# Design review of a minibinder against a glutaredoxin-like protein

The target was a glutaredoxin-like protein from Thermoproteaceae.

Target sequence: MAVPIGGPEEVPHIEVDEETKEIIKEMLSQMENPVNINFFTSPNCAGRETNWCIPTEELLDLLVQLAPQGKLIVNKYNAEKDVEAFKKFGVEPQRVPVIYFGEGFIRYLGAPMGEEVRAFIETVVRLSTGKTGLRQKTRAELSTLAQGAPKRVYILTVVTPSCPYCPYAVLMANMFAYESKGKVVSVVVEAYENPDIADMYGVTGVPTVILQAEDAAVGDVEFVGVPPEHELLARVKNHMGLS

Starting binder sequence: SRRARLKSRLPWMRVDLYLGTKWLARRASKYIDSVSSGAPVDEREIEILRRMYEHIMRLYEAYLKVLEEYKAAQ

Predicted complex (target, then binder):
């Protein structure tokens, strides 16, 4: 048997040396407007074999500590105590850990660990500043969709912690959601924590980018790999019925 | 630093290998059970399993490379 056996049974904790803390602090120092995060967890992490909830909470606590005072706000909801919040946001208790930015146009199903940490922090900064880094034409078109698109489209980006290219696809989708004011909803799906979703779409590599109109029963796998920005925009419009 | 970046990547690559291998095994087992119970051969499922296996093997090769680079950086 050539398959390696020897990984850890638990998700690694965030090991943060001073150099890493300084990098994170420098990134967060760019924040202007406050950013609100809604974190959904439970004491036993929905009974998961691997407790992804612990390192997720550790990451969020660290980011609040390193951010300028008052700029990063994390609201924590416990599946056992905060049943009404889970219902309000439409979060199933078995999905924890779940992270929503604000009202939920950018969502993480599973822990943003490993390579995803940088894209997560960059998302915080870009939401805070409003500087998304998308091409001007893309921004203009997403703004038009925000004002008049007939339906929402979900971008599901399936990732794993060690995927070096996944952060680029994730960041792009997150910024599409921001620029479109929620006509695009970005959902980052961690494959090992959500294998039912990954299996449904036959995911064999990451990142896999799935688009689903809000009125469609299932989504379509549109890209395996990081999509070109203009191609992602074209496929979003197609799923909205605009091309 | 380069050495610090390599050190930070290794634990997550091990997590991906461990969990990815378990995921592949679970999907393969389900398919084998299906065929053993009389379901027809499904060429799409075979291709998915093949690509999952290839992904795990590439990740393992990448892990060994990063591990060697980390050891050499000492």
């Amino acid at each position: 048997m050539a398959v390696p056996i020897g990984g850890p049974e638990e998700v690694p904790h965030i090991e943060v040396d001073e150099e890493t803390k300084e990098i994170i602090k420098e990134m967060l120092s760019q924040m202007e407007n406050p950013v609100n995060i809604n974190f959904f967890t439970s004491p036993n992490c929905a009974g998961r074999e691997t407790n992804w909830c612990i390192p997720t909470e550790e990451l969020l606590d660290l980011l609040v500590q390193l951010a300028p005072q008052g700029k990063l706000i994390v609201n924590k909801y416990n599946a056992e105590k905060d049943v009404e919040a889970f219902k309000k946001f439409g979060v199933e208790p078995q999905r924890v850990p779940v992270i929503y930015f604000g009202e939920g146009f950018i969502r993480y199903l599973g822990a943003p660990m490993g390579e995803e940490v940088r894209a997560f922090i960059e998302t915080v900064v870009r939401l805070s500043t409003g500087k998304t880094g998308l091409r001007q034409k893309t921004r203009a078109e997403l703004s038009t969709l925000a004002q008049g698109a007939p339906k929402r489209v979900y971008i599901l980006t399936v990732v794993t912690p060690s995927c070096p290219y996944c952060p680029y696809a994730v960041l792009m989708a997150n910024m599409f959601a921001y620029e479109s004011k929620g006509k695009v909803v970005s959902v980052v799906v961690e494959a090992y924590e959500n294998p039912d979703i990954a299996d449904m779409y036959g995911v064999t590599g990451v990142p896999t980018v799935i688009l689903q109109a809000e009125d469609a029963a299932v989504g379509d796998v549109e890209f395996v790999g990081v999509p070109p920005e203009h191609e992602l925009l074209a496929r979003v419009k197609n799923h909205m019925g605009l091309s | 630093s380069r050495r610090a970046r390599l050190k930070s990547r290794l634990p997550w690559m091990r997590v991906d290998l461990y969990l990815g291998t378990k995921w592949l095994a679970r999907r393969a087992s389900k398919y084998i059970d299906s065929v053993s119970s009389g379901a027809p051969v499904d060429e799409r499922e075979i291709e998915i399993l093949r690509r999952m296996y290839e992904h795990i093997m590439r990740l393992y090769e990448a892990y060994l490379k990063v591990l060697e680079e980390y050891k050499a950086a000492q």

Nothing here was measured; every structure and every effect on binding was predicted.

## The two helices and target residues 191 to 206

The first variant carried Trp23Arg in binder helix 1, where the tryptophan had rested against target Ala191, Tyr192 and Ala198 and hydrogen-bonded to Asp199. Predicted binding improved. The arginine formed a salt bridge with target Asp199 and hydrogen bonds to the backbone of Ala198 and Val203. A carboxylate flanked by carbonyl oxygens probably suited a positive hydrogen-bond donor better than an aromatic ring. This variant became the parent sequence.

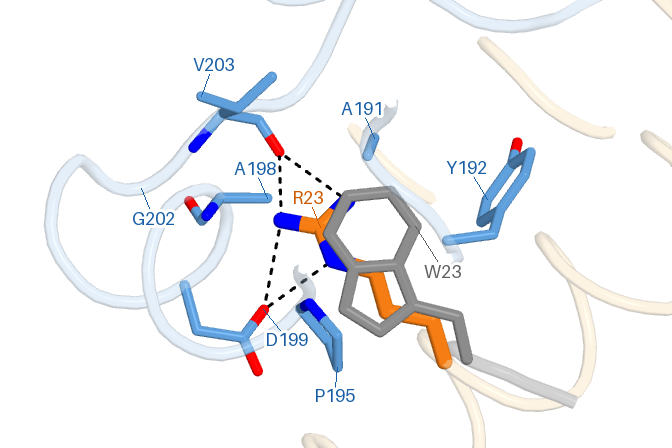
Trp23Arg beside target Ala198, Asp199 and Val203, with the old side chain gray, the new one orange and target residues blue. Only one of the repeated predictions is pictured each time, with dashes for its possible hydrogen bonds; a bond that most other predictions lack is treated as absent in the text.

Arg51Lys and His55Tyr changed binder helix 2, where the arginine had lain against target Thr204 and the histidine had grazed Thr204, Gly205 and Val206. With both introduced, binding was expected to stay about the same. The lysine kept the Thr204 contact and the tyrosine settled onto Gly205 and Val206, apparently to little benefit. Neither was kept.

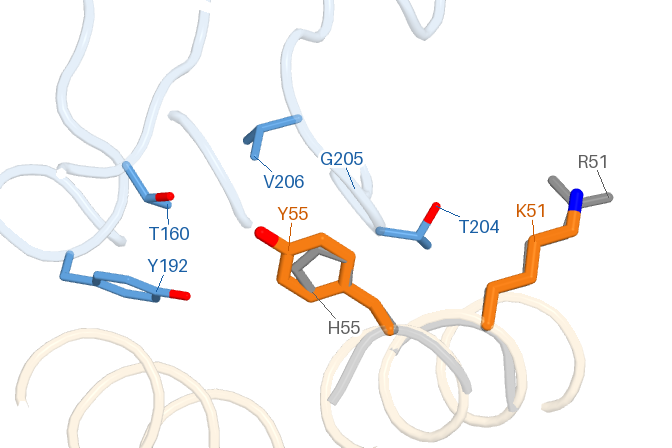
Arg51Lys and His55Tyr near target Thr204, Gly205 and Val206.

Arg5Met and Leu19Pro, in helix 1, replaced an arginine with no lasting target contact and a leucine that touched target Tyr192. Relative to the parent sequence, the pair seemed to strongly disfavor complex formation in the prediction, and it was dropped. No reliable bound arrangement emerged. Proline lacks the backbone hydrogen a helix needs, making it the likelier cause, though it was not tested alone.

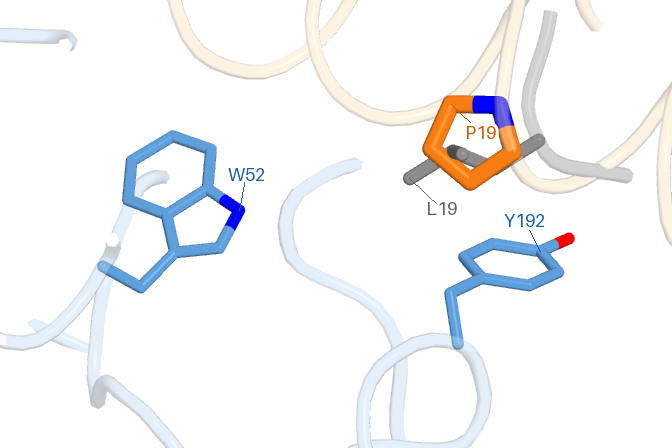
Leu19Pro near target Trp52 and Tyr192.

## Helix 1 and the surface around target Pro12 and Ser162

Pro11Tyr replaced a proline lying on target Pro12, and Thr21Val a threonine without a steady partner. I'd call the pair a predicted winner for binding. The tyrosine reached target Pro4 as well as Pro12, while the valine stayed out of contact. Elsewhere, the backbone of binder Ser1 gained a hydrogen bond to target Asp17, and binder Val15 met target Pro8. A broader side chain or a more regular helix may have helped, but the mutations were not separated. Both entered the parent sequence.

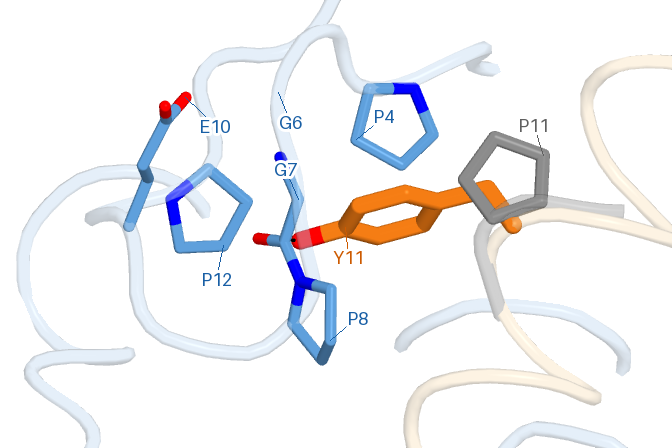
Pro11Tyr near target Pro4, Pro8 and Pro12.

Trp12Tyr came with His55Tyr. The tryptophan had covered target Pro12, Trp52, Met113, Gly114, Pro161 and Ser162, and the histidine had brushed Thr204 and Gly205. According to the prediction, this variant bound much like the parent sequence, which was retained. Binder Tyr12 gave up target Pro12 and Ser162, and Tyr55 lay on target Gly205 and Val206. Binder Tyr11 gained a hydrogen bond to target Trp52, while binder Met13 and Leu19 lost target Ser162 and Trp52, respectively. Gains and losses may have balanced.

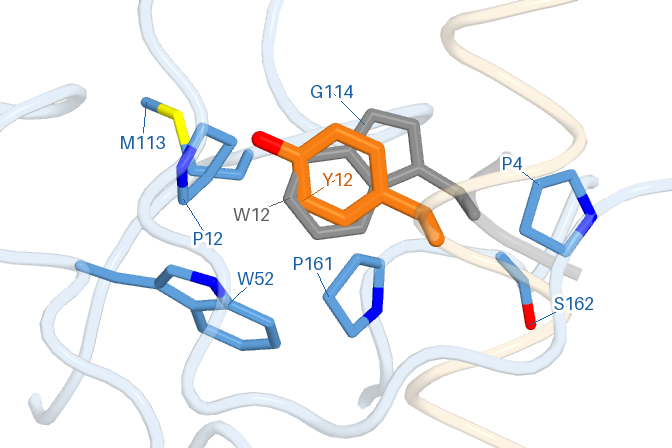
Trp12Tyr among target Pro12, Trp52, Met113 and Pro161.

Asp16Pro replaced an aspartate that hydrogen-bonded to target Thr160, Ser162 and, through its backbone, Tyr192; the accompanying Ile48Leu altered a helix 2 contact with target Thr204. Computed binding worsened sharply, and both were discarded. The binder could not be placed with confidence. Proline probably both removed the polar network and distorted helix 1, although the leucine could have contributed.

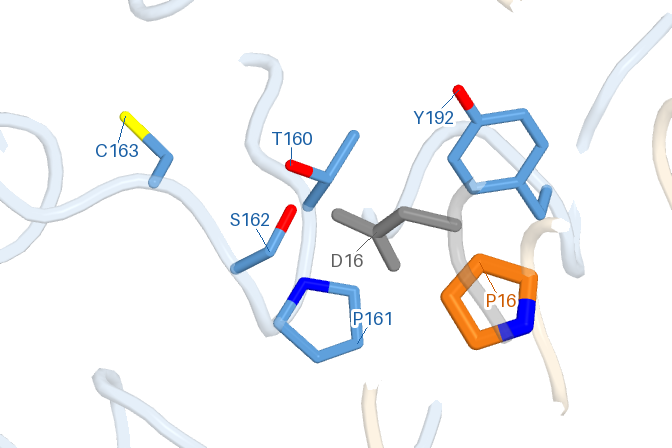
Asp16Pro near target Thr160, Ser162 and Tyr192.

Trp12Tyr was then paired with Leu19Gly. The tryptophan had occupied the same patch around target Met113 and Pro161, and the leucine had touched target Thr50, Trp52 and Tyr192. With these mutations introduced, binding was predicted to improve. The tyrosine held all of the tryptophan's partners except Pro12, and the glycine only skimmed Tyr192. Binder Asp16 and Arg23 gained close contact with target Thr160 and Asp199, respectively. Less bulk may have let the helix seat more snugly, but neither mutation could be credited alone. Both joined the parent sequence.

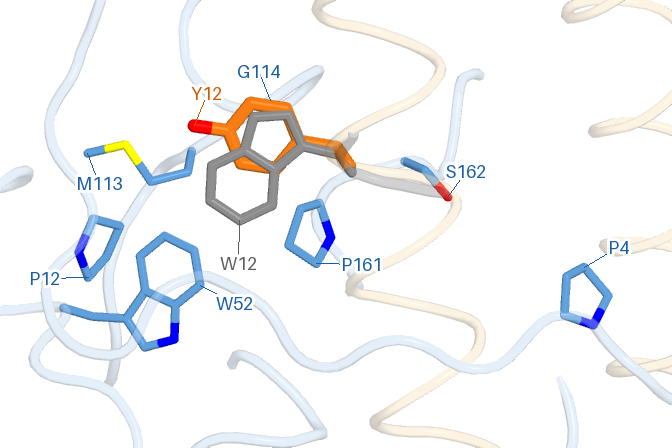
Trp12Tyr beside target Trp52, Gly114, Pro161 and Ser162.

## The polar contacts with target Glu49, Ser162 and Asp199

Tyr18Thr and Gly20Asp changed the middle of helix 1. The tyrosine had lain along target Gly6, Gly7 and Pro8 and hydrogen-bonded to Glu49; the glycine had just reached target Tyr192. Relative to the parent sequence, the pair seemed to disfavor the modelled complex and was not kept. The threonine found no steady partner. The aspartate hydrogen-bonded to Tyr192, but binder Arg23 lost its bond to the backbone of target Ala198. The missing ring, or a helix nudged by the new side chain, could have been responsible.

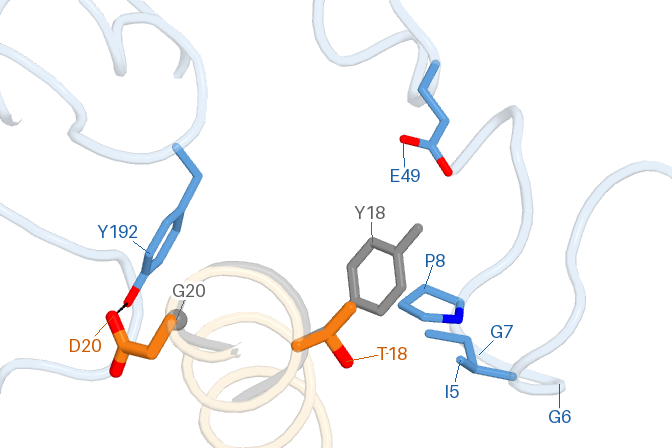
Tyr18Thr and Gly20Asp near target Pro8, Glu49 and Tyr192.

Tyr11Ser removed a ring with only glancing contacts to target Pro8, Glu9, Pro12 and Trp52, while Arg27Gln replaced an arginine that held target Asp199 by a salt bridge and a hydrogen bond to its backbone. I'd call this variant a heavy loser for predicted binding, and it was set aside. The serine made no lasting contact, and the glutamine merely rested against Asp199. Losing the charge pair was a plausible cause, though the serine's share remained unknown.

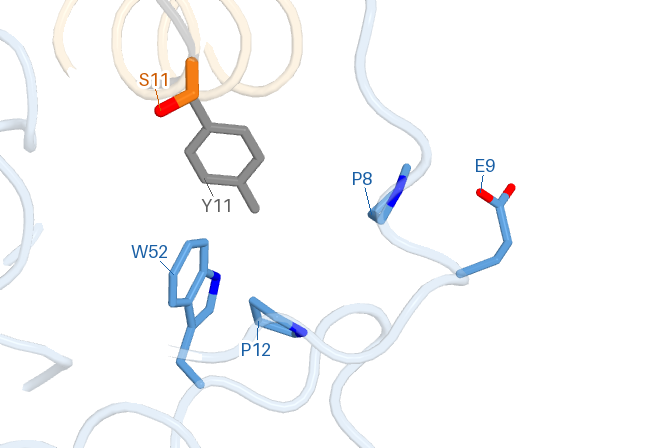
Tyr11Ser near target Pro8, Glu9, Pro12 and Trp52.

Asp16Glu lengthened the side chain bonded to target Thr160 and Ser162, and Gly19Arg filled a position that had scarcely reached target Tyr192. According to the prediction, the variant bound far worse than the parent sequence, which stood. The glutamate still hydrogen-bonded to both residues but lost the bond to the Ser162 backbone. The arginine touched Tyr192 and formed a salt bridge with target Glu193, while binder Met13 and Arg23 lost packing contacts. The longer side chains may have held the helix away from the target.

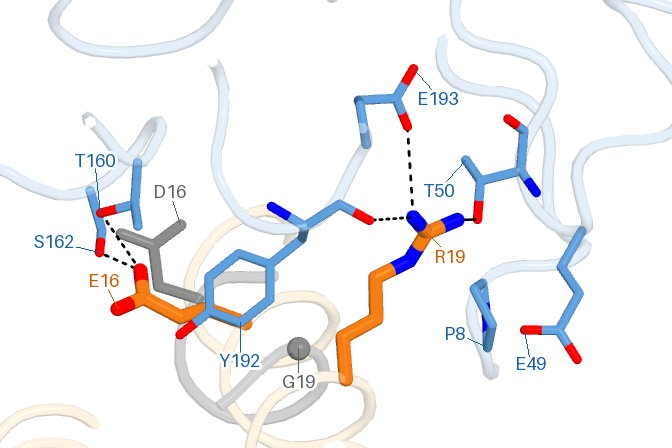
Asp16Glu and Gly19Arg near target Thr160, Ser162, Tyr192 and Glu193.

Asp16Ser and Arg23Phe altered two polar sites, one bonded to target Thr160 and Ser162, the other to target Ala198, Asp199 and Val203. Modelled binding worsened greatly, and neither was adopted. The serine bonded only to Ser162. The phenylalanine lay against target Tyr192, Pro195, Ala198 and Asp199 without any polar bond. Nonpolar contact apparently could not make up for what the two charged groups had supplied.

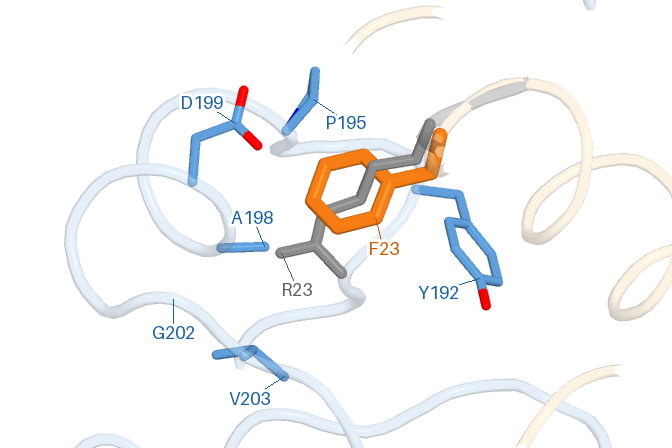
Arg23Phe beside target Tyr192, Pro195, Ala198 and Asp199.

Tyr12Val was also combined with Asp16Ser, shrinking the ring that spanned target Trp52, Met113, Gly114, Pro161 and Ser162 along with the aspartate that engaged target Thr160 and Ser162. With both introduced, binding was expected to weaken severely, and the variant was dropped. No dependable complex was obtained. These positions lay one helical turn apart, so shortening both probably stripped much of the grip on one patch.

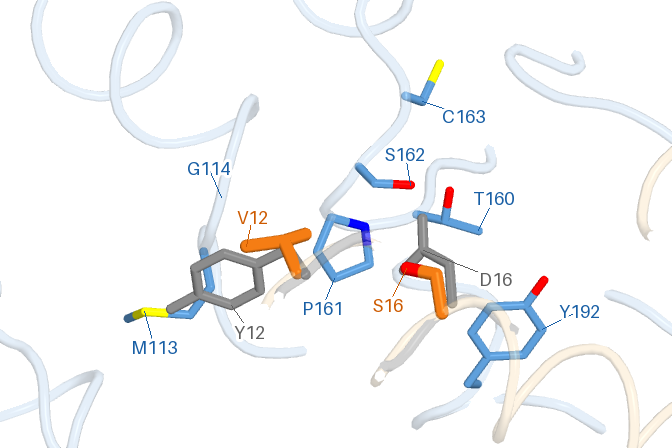
Tyr12Val and Asp16Ser, laid onto the parent sequence's pose, near target Met113, Thr160, Pro161 and Ser162.

## The flanks of helix 1 and the contact with target Thr204

Arg5Lys changed a residue near the start of helix 1 that had only brushed target Glu19. Relative to the parent sequence, it seemed to leave predicted complex formation unaffected, and it was not kept. The lysine had no steady partner, suggesting that the original contact mattered little.

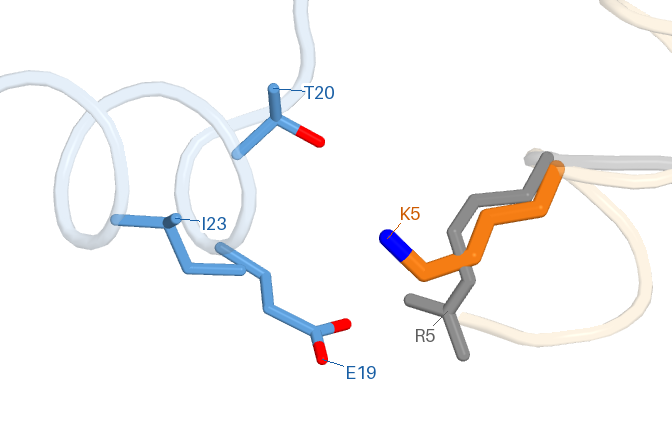
Arg5Lys near target Glu19, Thr20 and Ile23.

Tyr18Val removed the ring lying on target Gly6, Gly7, Pro8 and Glu49, while Arg51Lys altered a contact with target Thr204. I'd call the pair neutral for predicted binding; the parent sequence stayed. The lysine still touched Thr204, but the valine made no lasting contact. The tyrosine's contacts thus appeared dispensable, which shifted suspicion toward Gly20Asp in the earlier Tyr18Thr variant.

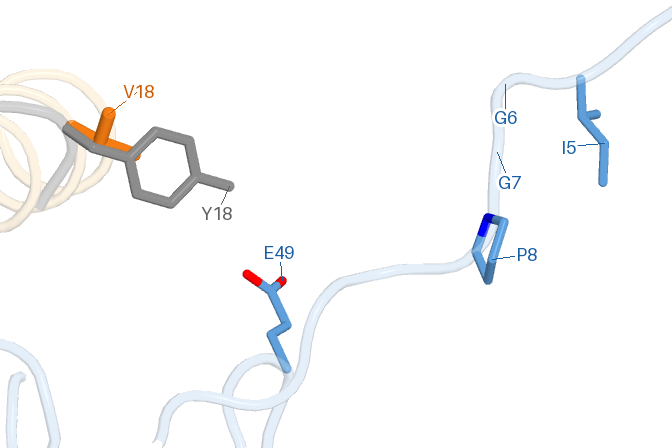
Tyr18Val near target Gly6, Gly7, Pro8 and Glu49.

Gly19Lys replaced the glycine skimming target Tyr192, and Arg58Glu reversed a helix 2 charge that had no steady target partner. According to the prediction, the variant bound about as well as the parent sequence, and it was not carried forward. The lysine touched target Pro8 and Tyr192, formed a salt bridge with Glu49 and hydrogen-bonded to Thr50; the glutamate stayed unengaged. Looser packing by binder Asp16 and Arg23 may have offset those gains.

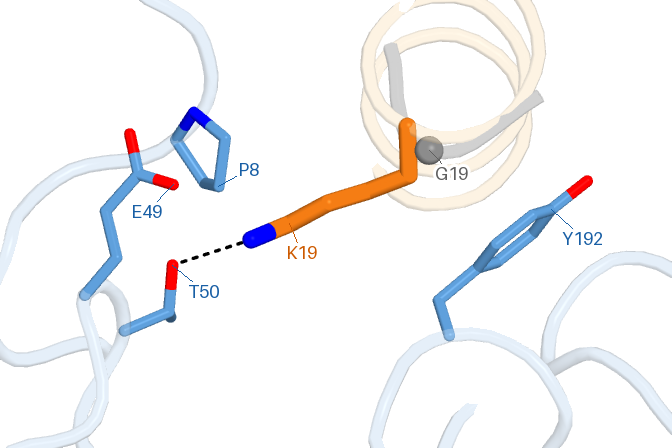
Gly19Lys among target Pro8, Glu49, Thr50 and Tyr192.

Arg51Lys was then made alone, at its contact with target Thr204. Computed binding held, and the arginine stayed in the parent sequence. The lysine made the same contact, so either long, positive side chain seemed adequate.

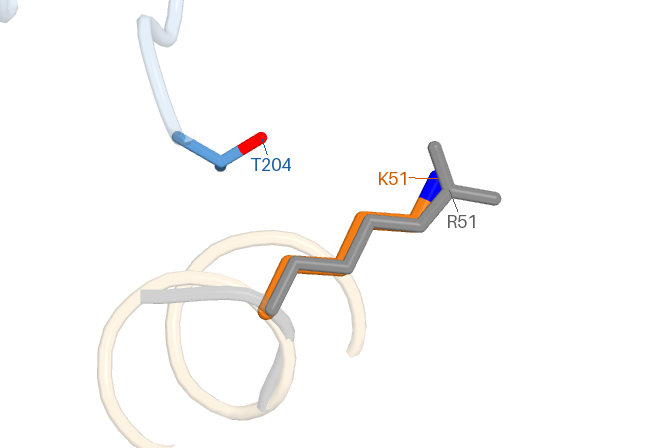
Arg51Lys beside target Thr204.

Val15Leu enlarged a residue resting on target Trp52, and Tyr18Phe removed the hydroxyl bonded to target Glu49. With both introduced, binding was predicted to weaken, and neither was retained. The leucine still met Trp52, the phenylalanine lost steady contact, and binder Arg23 lost its bond to the backbone of target Ala198. Since valine had been tolerated at binder position 18, crowding by the leucine was a plausible but unproven cause.

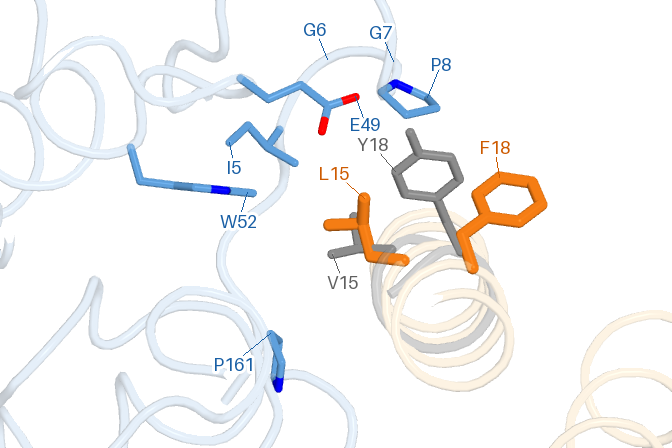
Val15Leu and Tyr18Phe near target Pro8, Glu49 and Trp52.

Met13Asn and Gly19Asp replaced a methionine lying against target Ser162 and the glycine near target Tyr192. Relative to the parent sequence, they seemed to disfavor the computed complex and were rejected. The asparagine hardly reached Ser162, the aspartate leaned on Tyr192, and binder Asp16 and Arg23 packed less closely. That loosening had also occurred in the neutral Gly19Lys variant, so the lost methionine contact or a negative charge near target Glu49 and Glu193 seemed likelier explanations.

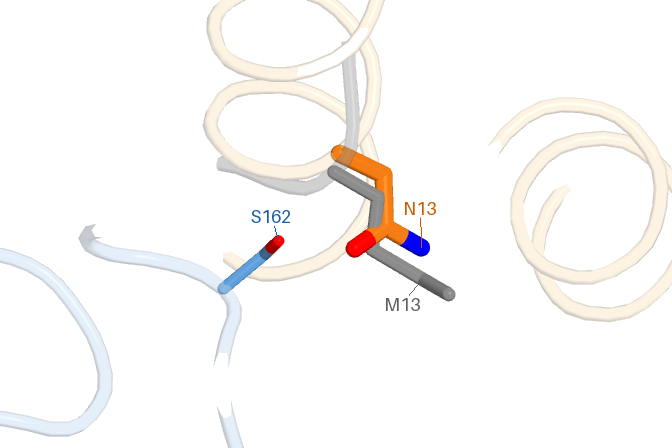
Met13Asn beside target Ser162.

## The whole interface

The best design carried Pro11Tyr, Trp12Tyr, Leu19Gly, Thr21Val and Trp23Arg. It was predicted to bind far better than the starting binder, with a confidently modelled interface.

Final binder sequence: SRRARLKSRLYYMRVDLYGGVKRLARRASKYIDSVSSGAPVDEREIEILRRMYEHIMRLYEAYLKVLEEYKAAQ

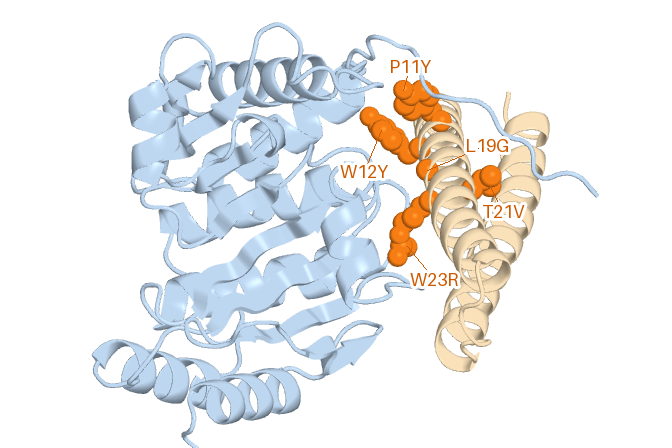
The final complex, with the target pale blue, the binder pale orange and side chains that differ from the start as orange spheres.

The predictions favored an interface carried by binder positions 12, 16, 23 and 27, along one face of helix 1. Position 12 suited an aromatic ring over target Met113, Gly114 and Pro161. Position 16 suited aspartate, bonded to target Thr160 and Ser162; every variant replacing it fared far worse, though each carried a second mutation. Arginines at 23 and 27 matched target Asp199 and the nearby backbone, with Trp23Arg the only gain traced to a single mutation.

Around that core, the predictions favored binder Tyr11 together with Val21, and Gly19 together with Tyr12. Binder Ile48, Arg51 and Met52 covered target Thr204, with lysine serving equally at 51, and positions 5, 18, 55 and 58 allowed some change. On the evidence of paired mutations, the binder features to avoid were proline within helix 1, aspartate at 19 or 20, more bulk at 15, a short polar residue at 13, and loss of the positive charges facing target Asp199.